# Designing an antibody against YmgB/AriR

An arginine projects from a helix of the biofilm development protein YmgB/AriR, from Pseudomonadota, amid hydrophobic and acidic side chains. This is the site that an antibody Fv is modelled to cover. All structures and outcomes here are computed predictions, not laboratory measurements.

Target sequence: MSIHYLTDSETQNLEKVSIVLGRCVIDLLVRKKIVNTDNILSQIVAEMEKSSDSDEFQLYRTTLEFVGTLSK

Starting design: VH: QVQLVQSGAEVKKPGASVKVSCKASGYDFEYQDLSWVRQAPGQGIEWMGWIIPIFSKTNYAQKVQGRVTMTTDRSTSTAYMDLRSLRSDDTAVYYCARFVESLDDDDDDEDSEQVWGQGTTVTVSS VL: DVVMTQSPLSLPVTLGQPASISCRSSQSLVSSKGNTYLNWFQQRPGQSPRRLIYKVSNRDSGVPDRFSGSGSGTDFTLKISRVEAEDVGFYYCMQGLQFPETFGGGTKVEIK

Co-folded model of the target and the binder:
Amino acid sequence: MSIHYLTDSETQNLEKVSIVLGRCVIDLLVRKKIVNTDNILSQIVAEMEKSSDSDEFQLYRTTLEFVGTLSK
Amino acid sequence: QVQLVQSGAEVKKPGASVKVSCKASGYDFEYQDLSWVRQAPGQGIEWMGWIIPIFSKTNYAQKVQGRVTMTTDRSTSTAYMDLRSLRSDDTAVYYCARFVESLDDDDDDEDSEQVWGQGTTVTVSS
Amino acid sequence: DVVMTQSPLSLPVTLGQPASISCRSSQSLVSSKGNTYLNWFQQRPGQSPRRLIYKVSNRDSGVPDRFSGSGSGTDFTLKISRVEAEDVGFYYCMQGLQFPETFGGGTKVEIK
């Protein structure tokens, strides 16, 4: 799969996604869990399940698609 | 091109169950949530729930909680909505849909695409 | 749940004339980050709904510029500047701020 992240929109989404990914990694490290793709994806989905805040839900939805697609 | 193709119309009696399928193509099915909504004749649209195919995580509307099960088959990129204990007021057109919102207010997000299946008419007659 | 109220329920219009549909929410649709999650959908006869407008005023891809959205907080408007025959059908507002997403009851647009 070829995805080009060269547009201004793609660059802006990359920053937001990177912040979320960083949060997920930090959460895993604090809880002494293995940092791997499955645990990161599980954390993203858990945050989507808990969210009643549409801003956060949209951010985690985008992050799930981004990380999941790239990890294949 | 993203497509959602649903199973055909169903006629059921009260008390029965119905299982509607939704085959997805053109996107990474496993990592995107998919919603189910319905529209009763002459009425508005009602959200029923969503499923995230990875890990099979679901969120159901309270009105159908306990009667609905949403599942996926990731190998065929197909979602299913199973509605049990059917009543005449479950008569509706059922849709699967991707609800995607832009993160960005700059309006340059060409990947923000909302797609609906063609609908599945379920008639519950007594 | 957030209640979405549309008016009018039926809107007969003359071809080439403007049309206006109102939508009101039972609570503000503005998020803490300042996003307003109000969408408009079109459903032509015999077809599935199609999103026209997201976040109050942003047209979806392929939506003609005769469609425009406006409003703030709890009061929103969809306008069609010059109604064409293909615009016949139902129009729905939807809030995406709080789960579950909820829709207005719909407005039927028809040519008189």

HC and LC mark the antibody's heavy and light chains, and residues without either label belong to the target. Numbering is sequential along each chain, rather than by an antibody scheme.

Initially, that arginine, Arg61, forms a salt bridge with HC Asp33. CDR-H2 covers Leu41, Val45 and Met48, while CDR-L1 surrounds Asp55. Each variant is built on and compared with the current lead, which at first is the starting design.

## Variant 1

What follows from HC Asp33→Ser/HC Ile52→Leu/HC Phe99→Tyr, spread across the heavy-chain CDRs?

Prediction: A large loss. HC Ser33 gives up the Arg61 salt bridge and contact with Met48, and HC Tyr99 loses a backbone hydrogen bond to Arg61. HC Leu52 keeps its hydrophobic neighbours and adds Leu64. A poorer hold on Arg61 is a plausible cause, although no swap is isolated.

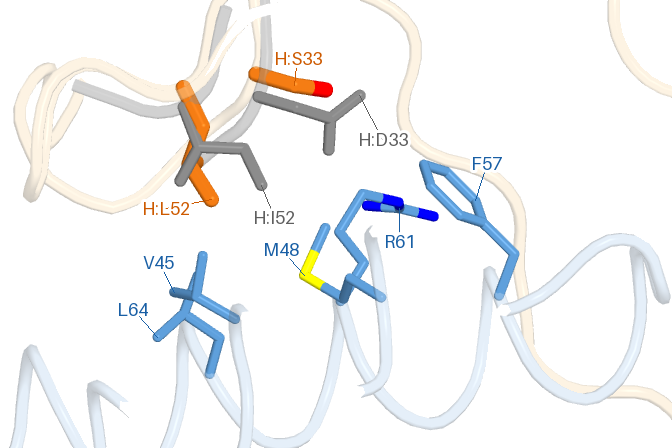
HC Ile52→Leu/HC Asp33→Ser near Val45, Met48, Arg61 and Leu64, with old side chains gray, new ones orange and target residues blue. The close-ups each come from a single predicted structure, whose polar contacts are dashed; a bond that most other predictions lack is treated as absent in the text.

## Variant 2

How does LC Phe99→Tyr fare in CDR-L3?

Prediction: It brings a loss. Either ring rests against Phe57, so the contacts do not explain the difference. The added hydroxyl may be costly to bury without a partner.

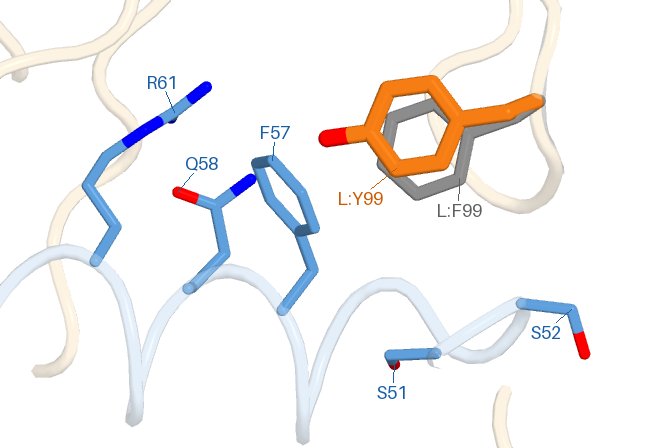
LC Phe99→Tyr with Ser52, Phe57 and Arg61.

## Variant 3

What does HC Asp28→Ser do in CDR-H1?

Prediction: Essentially no change. Serine keeps the hydrogen bond to Thr69 but drops the salt bridge to Lys72, suggesting that this charge pair contributes little. The swap is not kept.

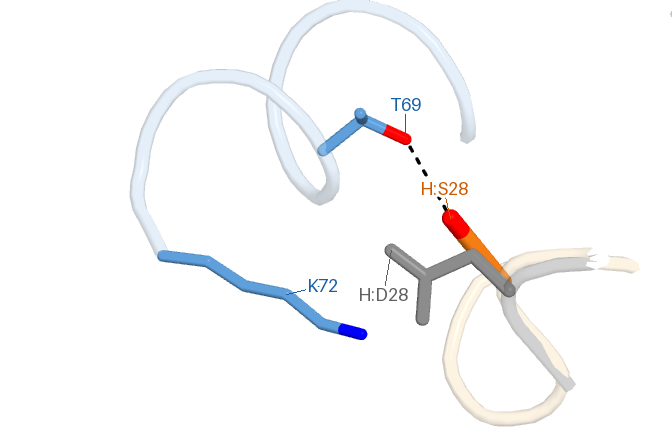
HC Asp28→Ser beside Thr69 and Lys72.

## Variant 4

What is the effect of HC Phe55→Tyr in CDR-H2?

Prediction: Neither gain nor loss. The ring still covers Leu41, Ser42 and Val45, and tyrosine adds a hydrogen bond to the Asp38 backbone. That bond may merely replace one to water. Phenylalanine stays.

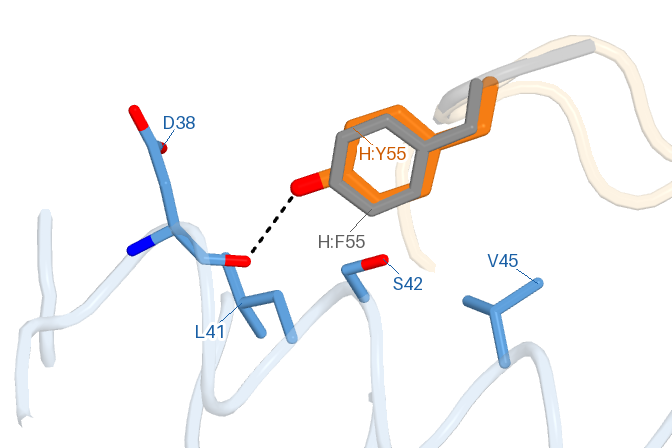
HC Phe55→Tyr with Asp38, Leu41, Ser42 and Val45.

## Variant 5

How does HC Asp28→Asn/HC Gln32→His/LC Ser31→Gly, in CDR-H1 and CDR-L1, compare?

Prediction: The result is a loss. HC Asn28 retains Thr69 without the Lys72 salt bridge, and HC His32 trades a hydrogen bond to Glu65 for contact with Arg61. LC Gly31 lacks serine's bond to Asp55, though the neighbouring backbone picks up Asp53 and Asp55. This variant alone cannot assign the blame.

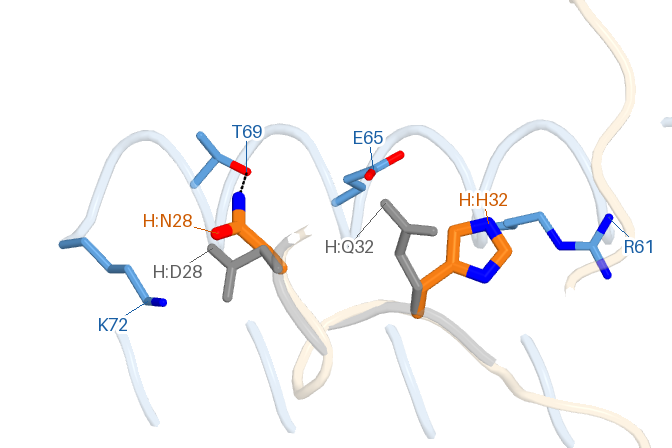
HC Asp28→Asn/HC Gln32→His near Arg61, Glu65, Thr69 and Lys72.

## Variant 6

What happens with HC Tyr31→Ile in CDR-H1?

Prediction: A large loss follows. Tyrosine lies across Leu64, Gly68 and Lys72, whereas isoleucine meets Glu65 and Gly68. Nearby, HC Asp28 loses its bond to Thr69 and HC Asp33 leaves Met48. Glycine exposes a flat stretch of helix, which probably suits a broad ring better than a short, branched side chain.

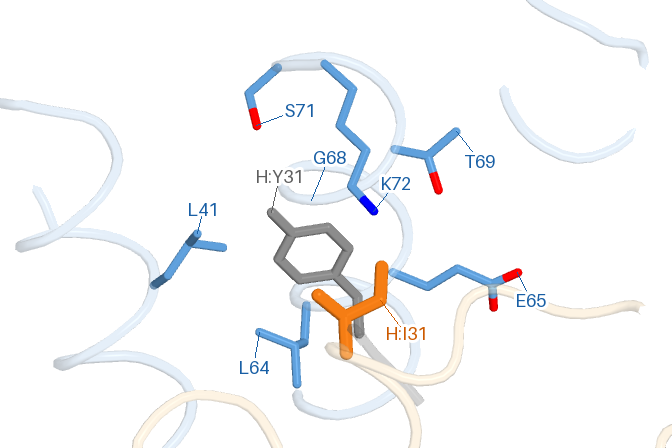
HC Tyr31→Ile with Leu64, Glu65, Gly68 and Lys72.

## Variant 7

What does HC Gln32→His do by itself?

Prediction: It yields a gain. Glutamine's hydrogen bond to Glu65 gives way to a ring lying against Arg61. Imidazole can stack with arginine's flat guanidinium group, which may be worth more than a bond from a flexible amide. This variant becomes the current lead.

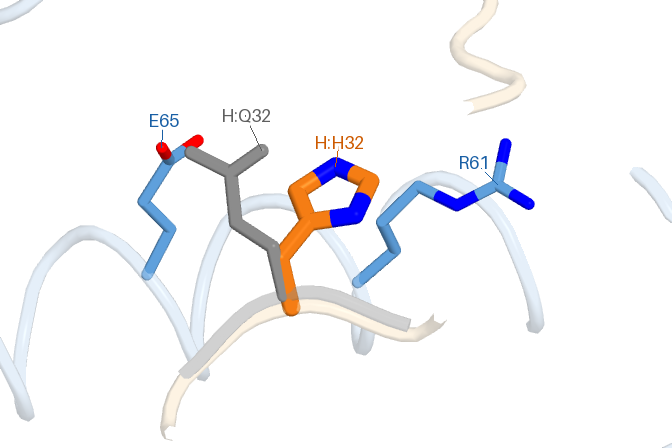
HC Gln32→His beside Arg61 and Glu65.

## Variant 8

What comes of HC Asp33→Asn/LC Ser31→Ala/LC Tyr37→Arg, in CDR-H1 and CDR-L1?

Prediction: The loss is large. Neutral HC Asn33 touches Phe57 but forfeits the Arg61 salt bridge, and LC Ala31 has no hydroxyl for Asp55. LC Arg37 pairs with Asp55, yet gives up tyrosine's packing against it and Ser54. The new contacts apparently cannot offset disruption in both regions.

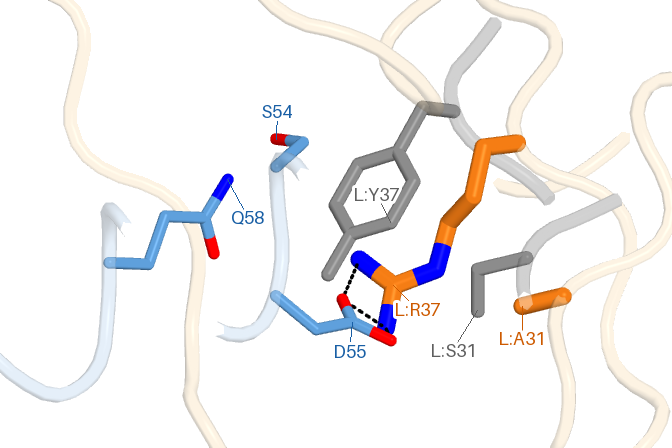
LC Tyr37→Arg/LC Ser31→Ala near Ser54, Asp55 and Gln58.

## Variant 9

How does LC Ser31→Gly fare alone?

Prediction: A loss. The hydrogen bond to Asp55 disappears and glycine only grazes Asp53, although LC Ser32 gains a bond there. The missing hydroxyl, perhaps with added loop flexibility, is the likely cost and may also explain variant 5.

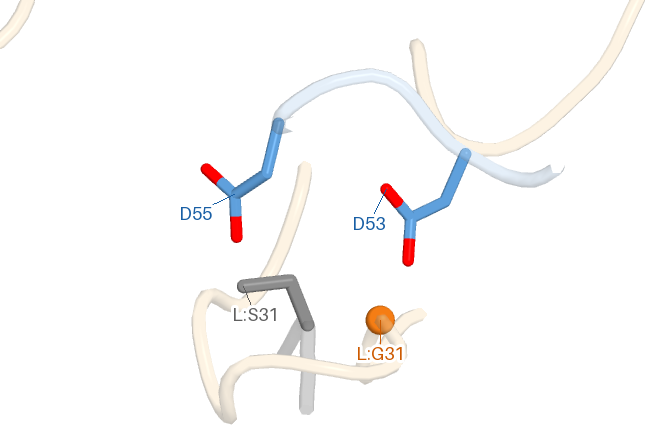
LC Ser31→Gly with Asp53 and Asp55.

## Variant 10

What results from HC Asp105→Thr in the acidic stretch of CDR-H3?

Prediction: The design holds level. Neither side chain makes lasting contact with the target, so this charge seems dispensable. The current lead stands.

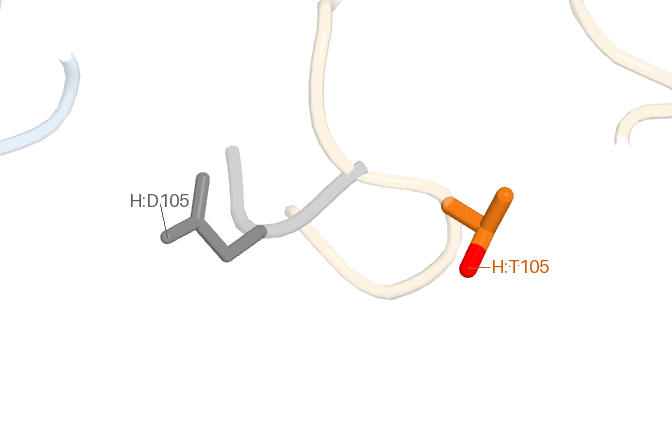
HC Asp105→Thr, with the old binder laid onto the new pose and no target residue close enough to draw.

## Variant 11

How does HC Lys57→Arg/LC Lys33→Gln/LC Glu101→Tyr, in CDR-H2, CDR-L1 and CDR-L3, compare?

Prediction: Together they give a gain. HC Arg57 stays against Val45 and Glu49 and adds a salt bridge to the latter. LC Gln33 exchanges a salt bridge with Glu56 for a backbone hydrogen bond to Asp55. LC Tyr101 brushes Gln58 and Arg61, where glutamate had no steady partner.

Hydrogen bonds also appear from LC Ser32 to Asp53 and between the LC Leu97 and Ser54 backbones. The light chain may therefore sit better, but no single swap can take the credit. All three carry forward in the current lead.

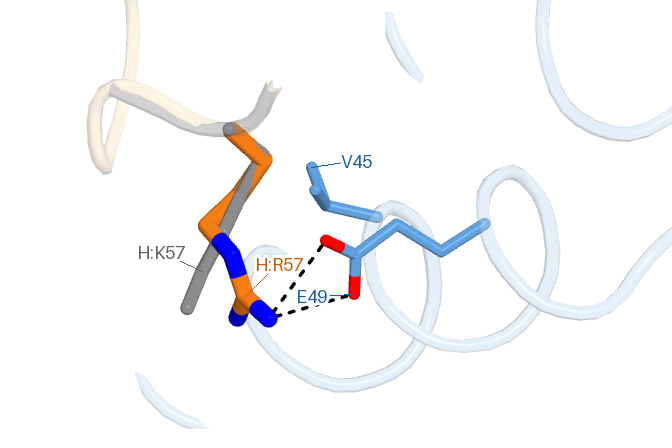
HC Lys57→Arg beside Val45 and Glu49.

## Variant 12

What follows from HC Phe99→Tyr/HC Val100→Phe/LC Tyr101→Gly, in CDR-H3 and CDR-L3?

Prediction: This combination produces a loss. As in variant 1, HC Tyr99 lacks the backbone bond to Arg61. HC Phe100 only skims that arginine despite its bulk, and LC Gly101 loses tyrosine's light contacts. A poorer fit around Arg61 is plausible.

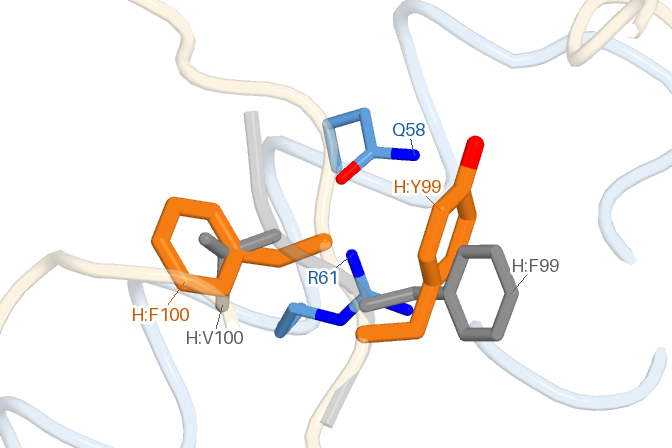
HC Phe99→Tyr/HC Val100→Phe near Gln58 and Arg61.

## Variant 13

What does HC Ser102→Gly do in CDR-H3?

Prediction: No appreciable change. Neither residue steadily engages the target, and neighbouring HC Glu101 slips off Gln58 at little apparent cost. Serine stays.

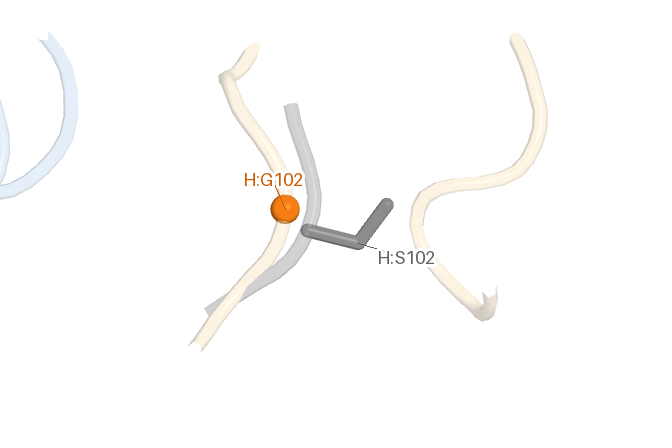
HC Ser102→Gly, with no target residue near enough to show.

## Variant 14

What is the effect of HC Asp28→Asn alone?

Prediction: It roughly ties with the current lead. Asparagine keeps the Thr69 bond and replaces the Lys72 salt bridge with a hydrogen bond. As with serine, a neutral polar group seems sufficient. The swap is not adopted.

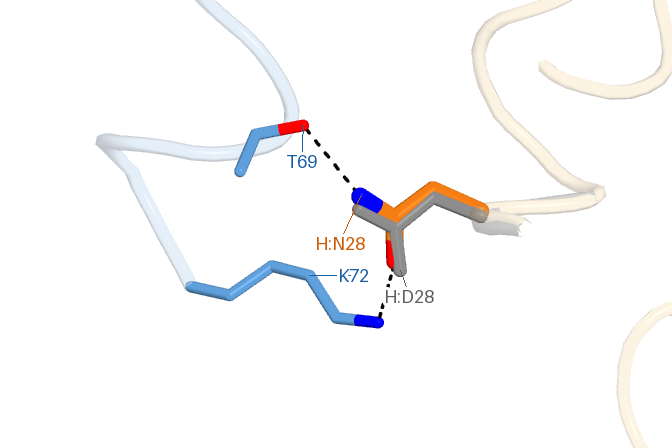
HC Asp28→Asn beside Thr69 and Lys72.

## Variant 15

What happens with HC Asp33→Lys/HC Asp105→Thr/LC Gly96→Lys?

Prediction: A large loss results. The complex cannot be modelled reliably, so the new contacts are unknown. HC Lys33 would put a positive charge where aspartate paired with Arg61. LC Lys96 might crowd CDR-L3, where glycine's backbone bonded to Ser54. The threonine swap made little difference alone, which casts suspicion on the lysines.

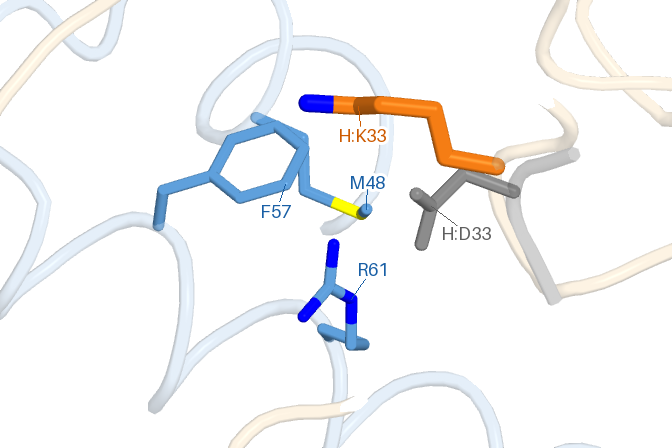
HC Asp33→Lys with Met48, Phe57 and Arg61, the variant laid onto the earlier design's pose.

## Variant 16

How does HC Asp33→Leu/HC Glu101→Arg/LC Tyr101→Arg fare?

Prediction: It suffers a large loss. HC Leu33 retains Phe57 but loses Met48 and the Arg61 salt bridge. HC Arg101 leaves Gln58 and grazes Arg61 and Thr62, while LC Arg101 merely brushes Ser54 and Phe57. The pose shifts, separating HC His32 from Arg61 and breaking a salt bridge between HC Arg98 and Glu65. Charge repulsion near Arg61 may drive the movement.

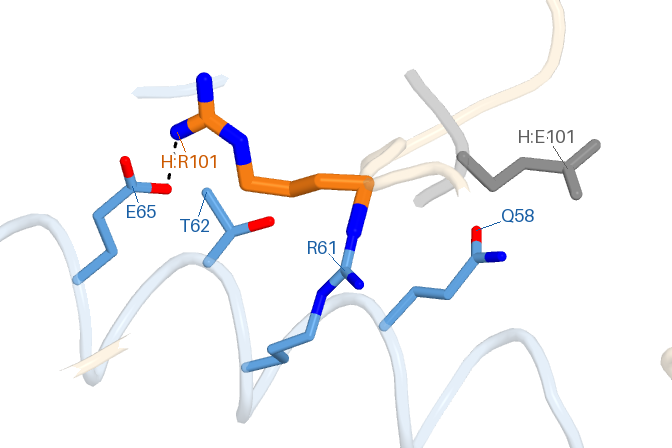
HC Glu101→Arg near Gln58, Arg61, Thr62 and Glu65.

## Variant 17

What comes of HC Leu103→His/HC Asp104→Asn/LC Tyr101→Gly, in CDR-H3 and CDR-L3?

Prediction: The outcome is a large loss. HC Leu103 nestles among Asn13, Lys16, Gln58, Leu59 and Thr62, whereas the more polar histidine scarcely reaches Asn13 and Thr62. HC Asn104 drops a salt bridge to Lys16. LC Gly101 makes no steady contact, and other light-chain contacts with Asp53, Asp55 and Phe57 vanish. Losing the CDR-H3 anchor probably matters, though the swaps are not separated.

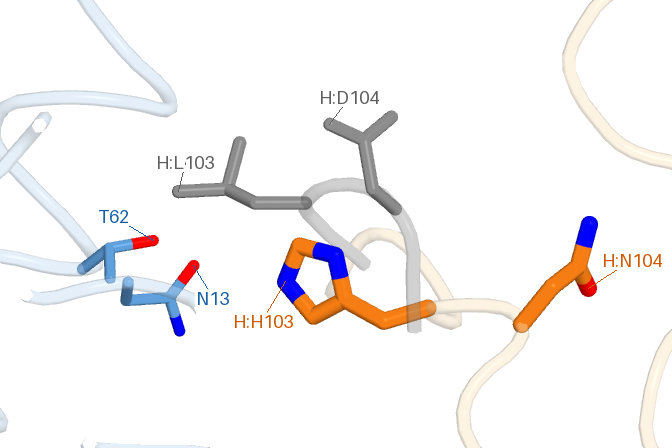
HC Leu103→His/HC Asp104→Asn with Asn13 and Thr62, the old binder laid onto the new pose.

## The final design

Variant 11 is the best overall, a predicted gain over the start with a confidently modelled interface. It carries HC Gln32→His/HC Lys57→Arg/LC Lys33→Gln/LC Glu101→Tyr.

Final sequence: VH: QVQLVQSGAEVKKPGASVKVSCKASGYDFEYHDLSWVRQAPGQGIEWMGWIIPIFSRTNYAQKVQGRVTMTTDRSTSTAYMDLRSLRSDDTAVYYCARFVESLDDDDDDEDSEQVWGQGTTVTVSS VL: DVVMTQSPLSLPVTLGQPASISCRSSQSLVSSQGNTYLNWFQQRPGQSPRRLIYKVSNRDSGVPDRFSGSGSGTDFTLKISRVEAEDVGFYYCMQGLQFPYTFGGGTKVEIK

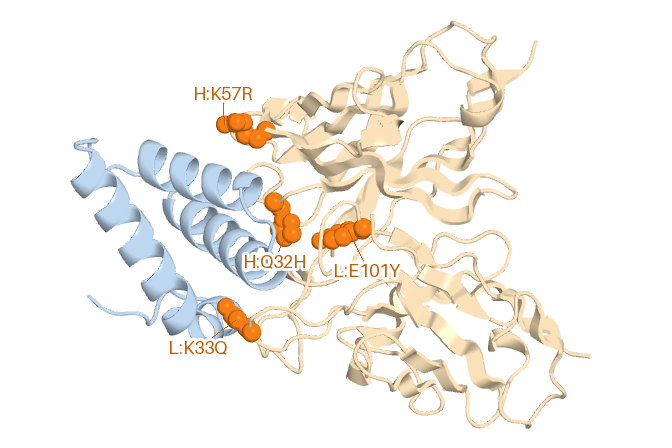
The whole final complex, with the target pale blue, the binder pale orange and side chains that differ from the start as orange spheres.

## What this target wants

Around Arg61, the predictions favor an acid, HC Asp33, and a compact ring, HC His32, with HC Phe99 supplying a backbone bond. Every variant replacing that aspartate shows a large predicted loss, though always alongside other swaps.

On the helical surfaces, they favor a broad aromatic, HC Tyr31, over Gly68, and hydrophobic CDR-H2 side chains over Leu41, Val45 and Met48. Aliphatic HC Leu103 and acidic HC Asp104, near Lys16, appear worth keeping together. Asp55 appears to want hydrogen-bond donors, especially LC Ser31, accompanied by LC Asn35 and LC Tyr37. HC Arg57 opposite Glu49, LC Gln33 and LC Tyr101 are favored as a set.

HC positions 28, 55, 102 and 105 tolerate the single swaps tried. The predictions argue against adding positive charge near Arg61, trading HC Tyr31 for a short branched residue, stripping the hydroxyl from LC Ser31, or adding one to LC Phe99 beside Phe57.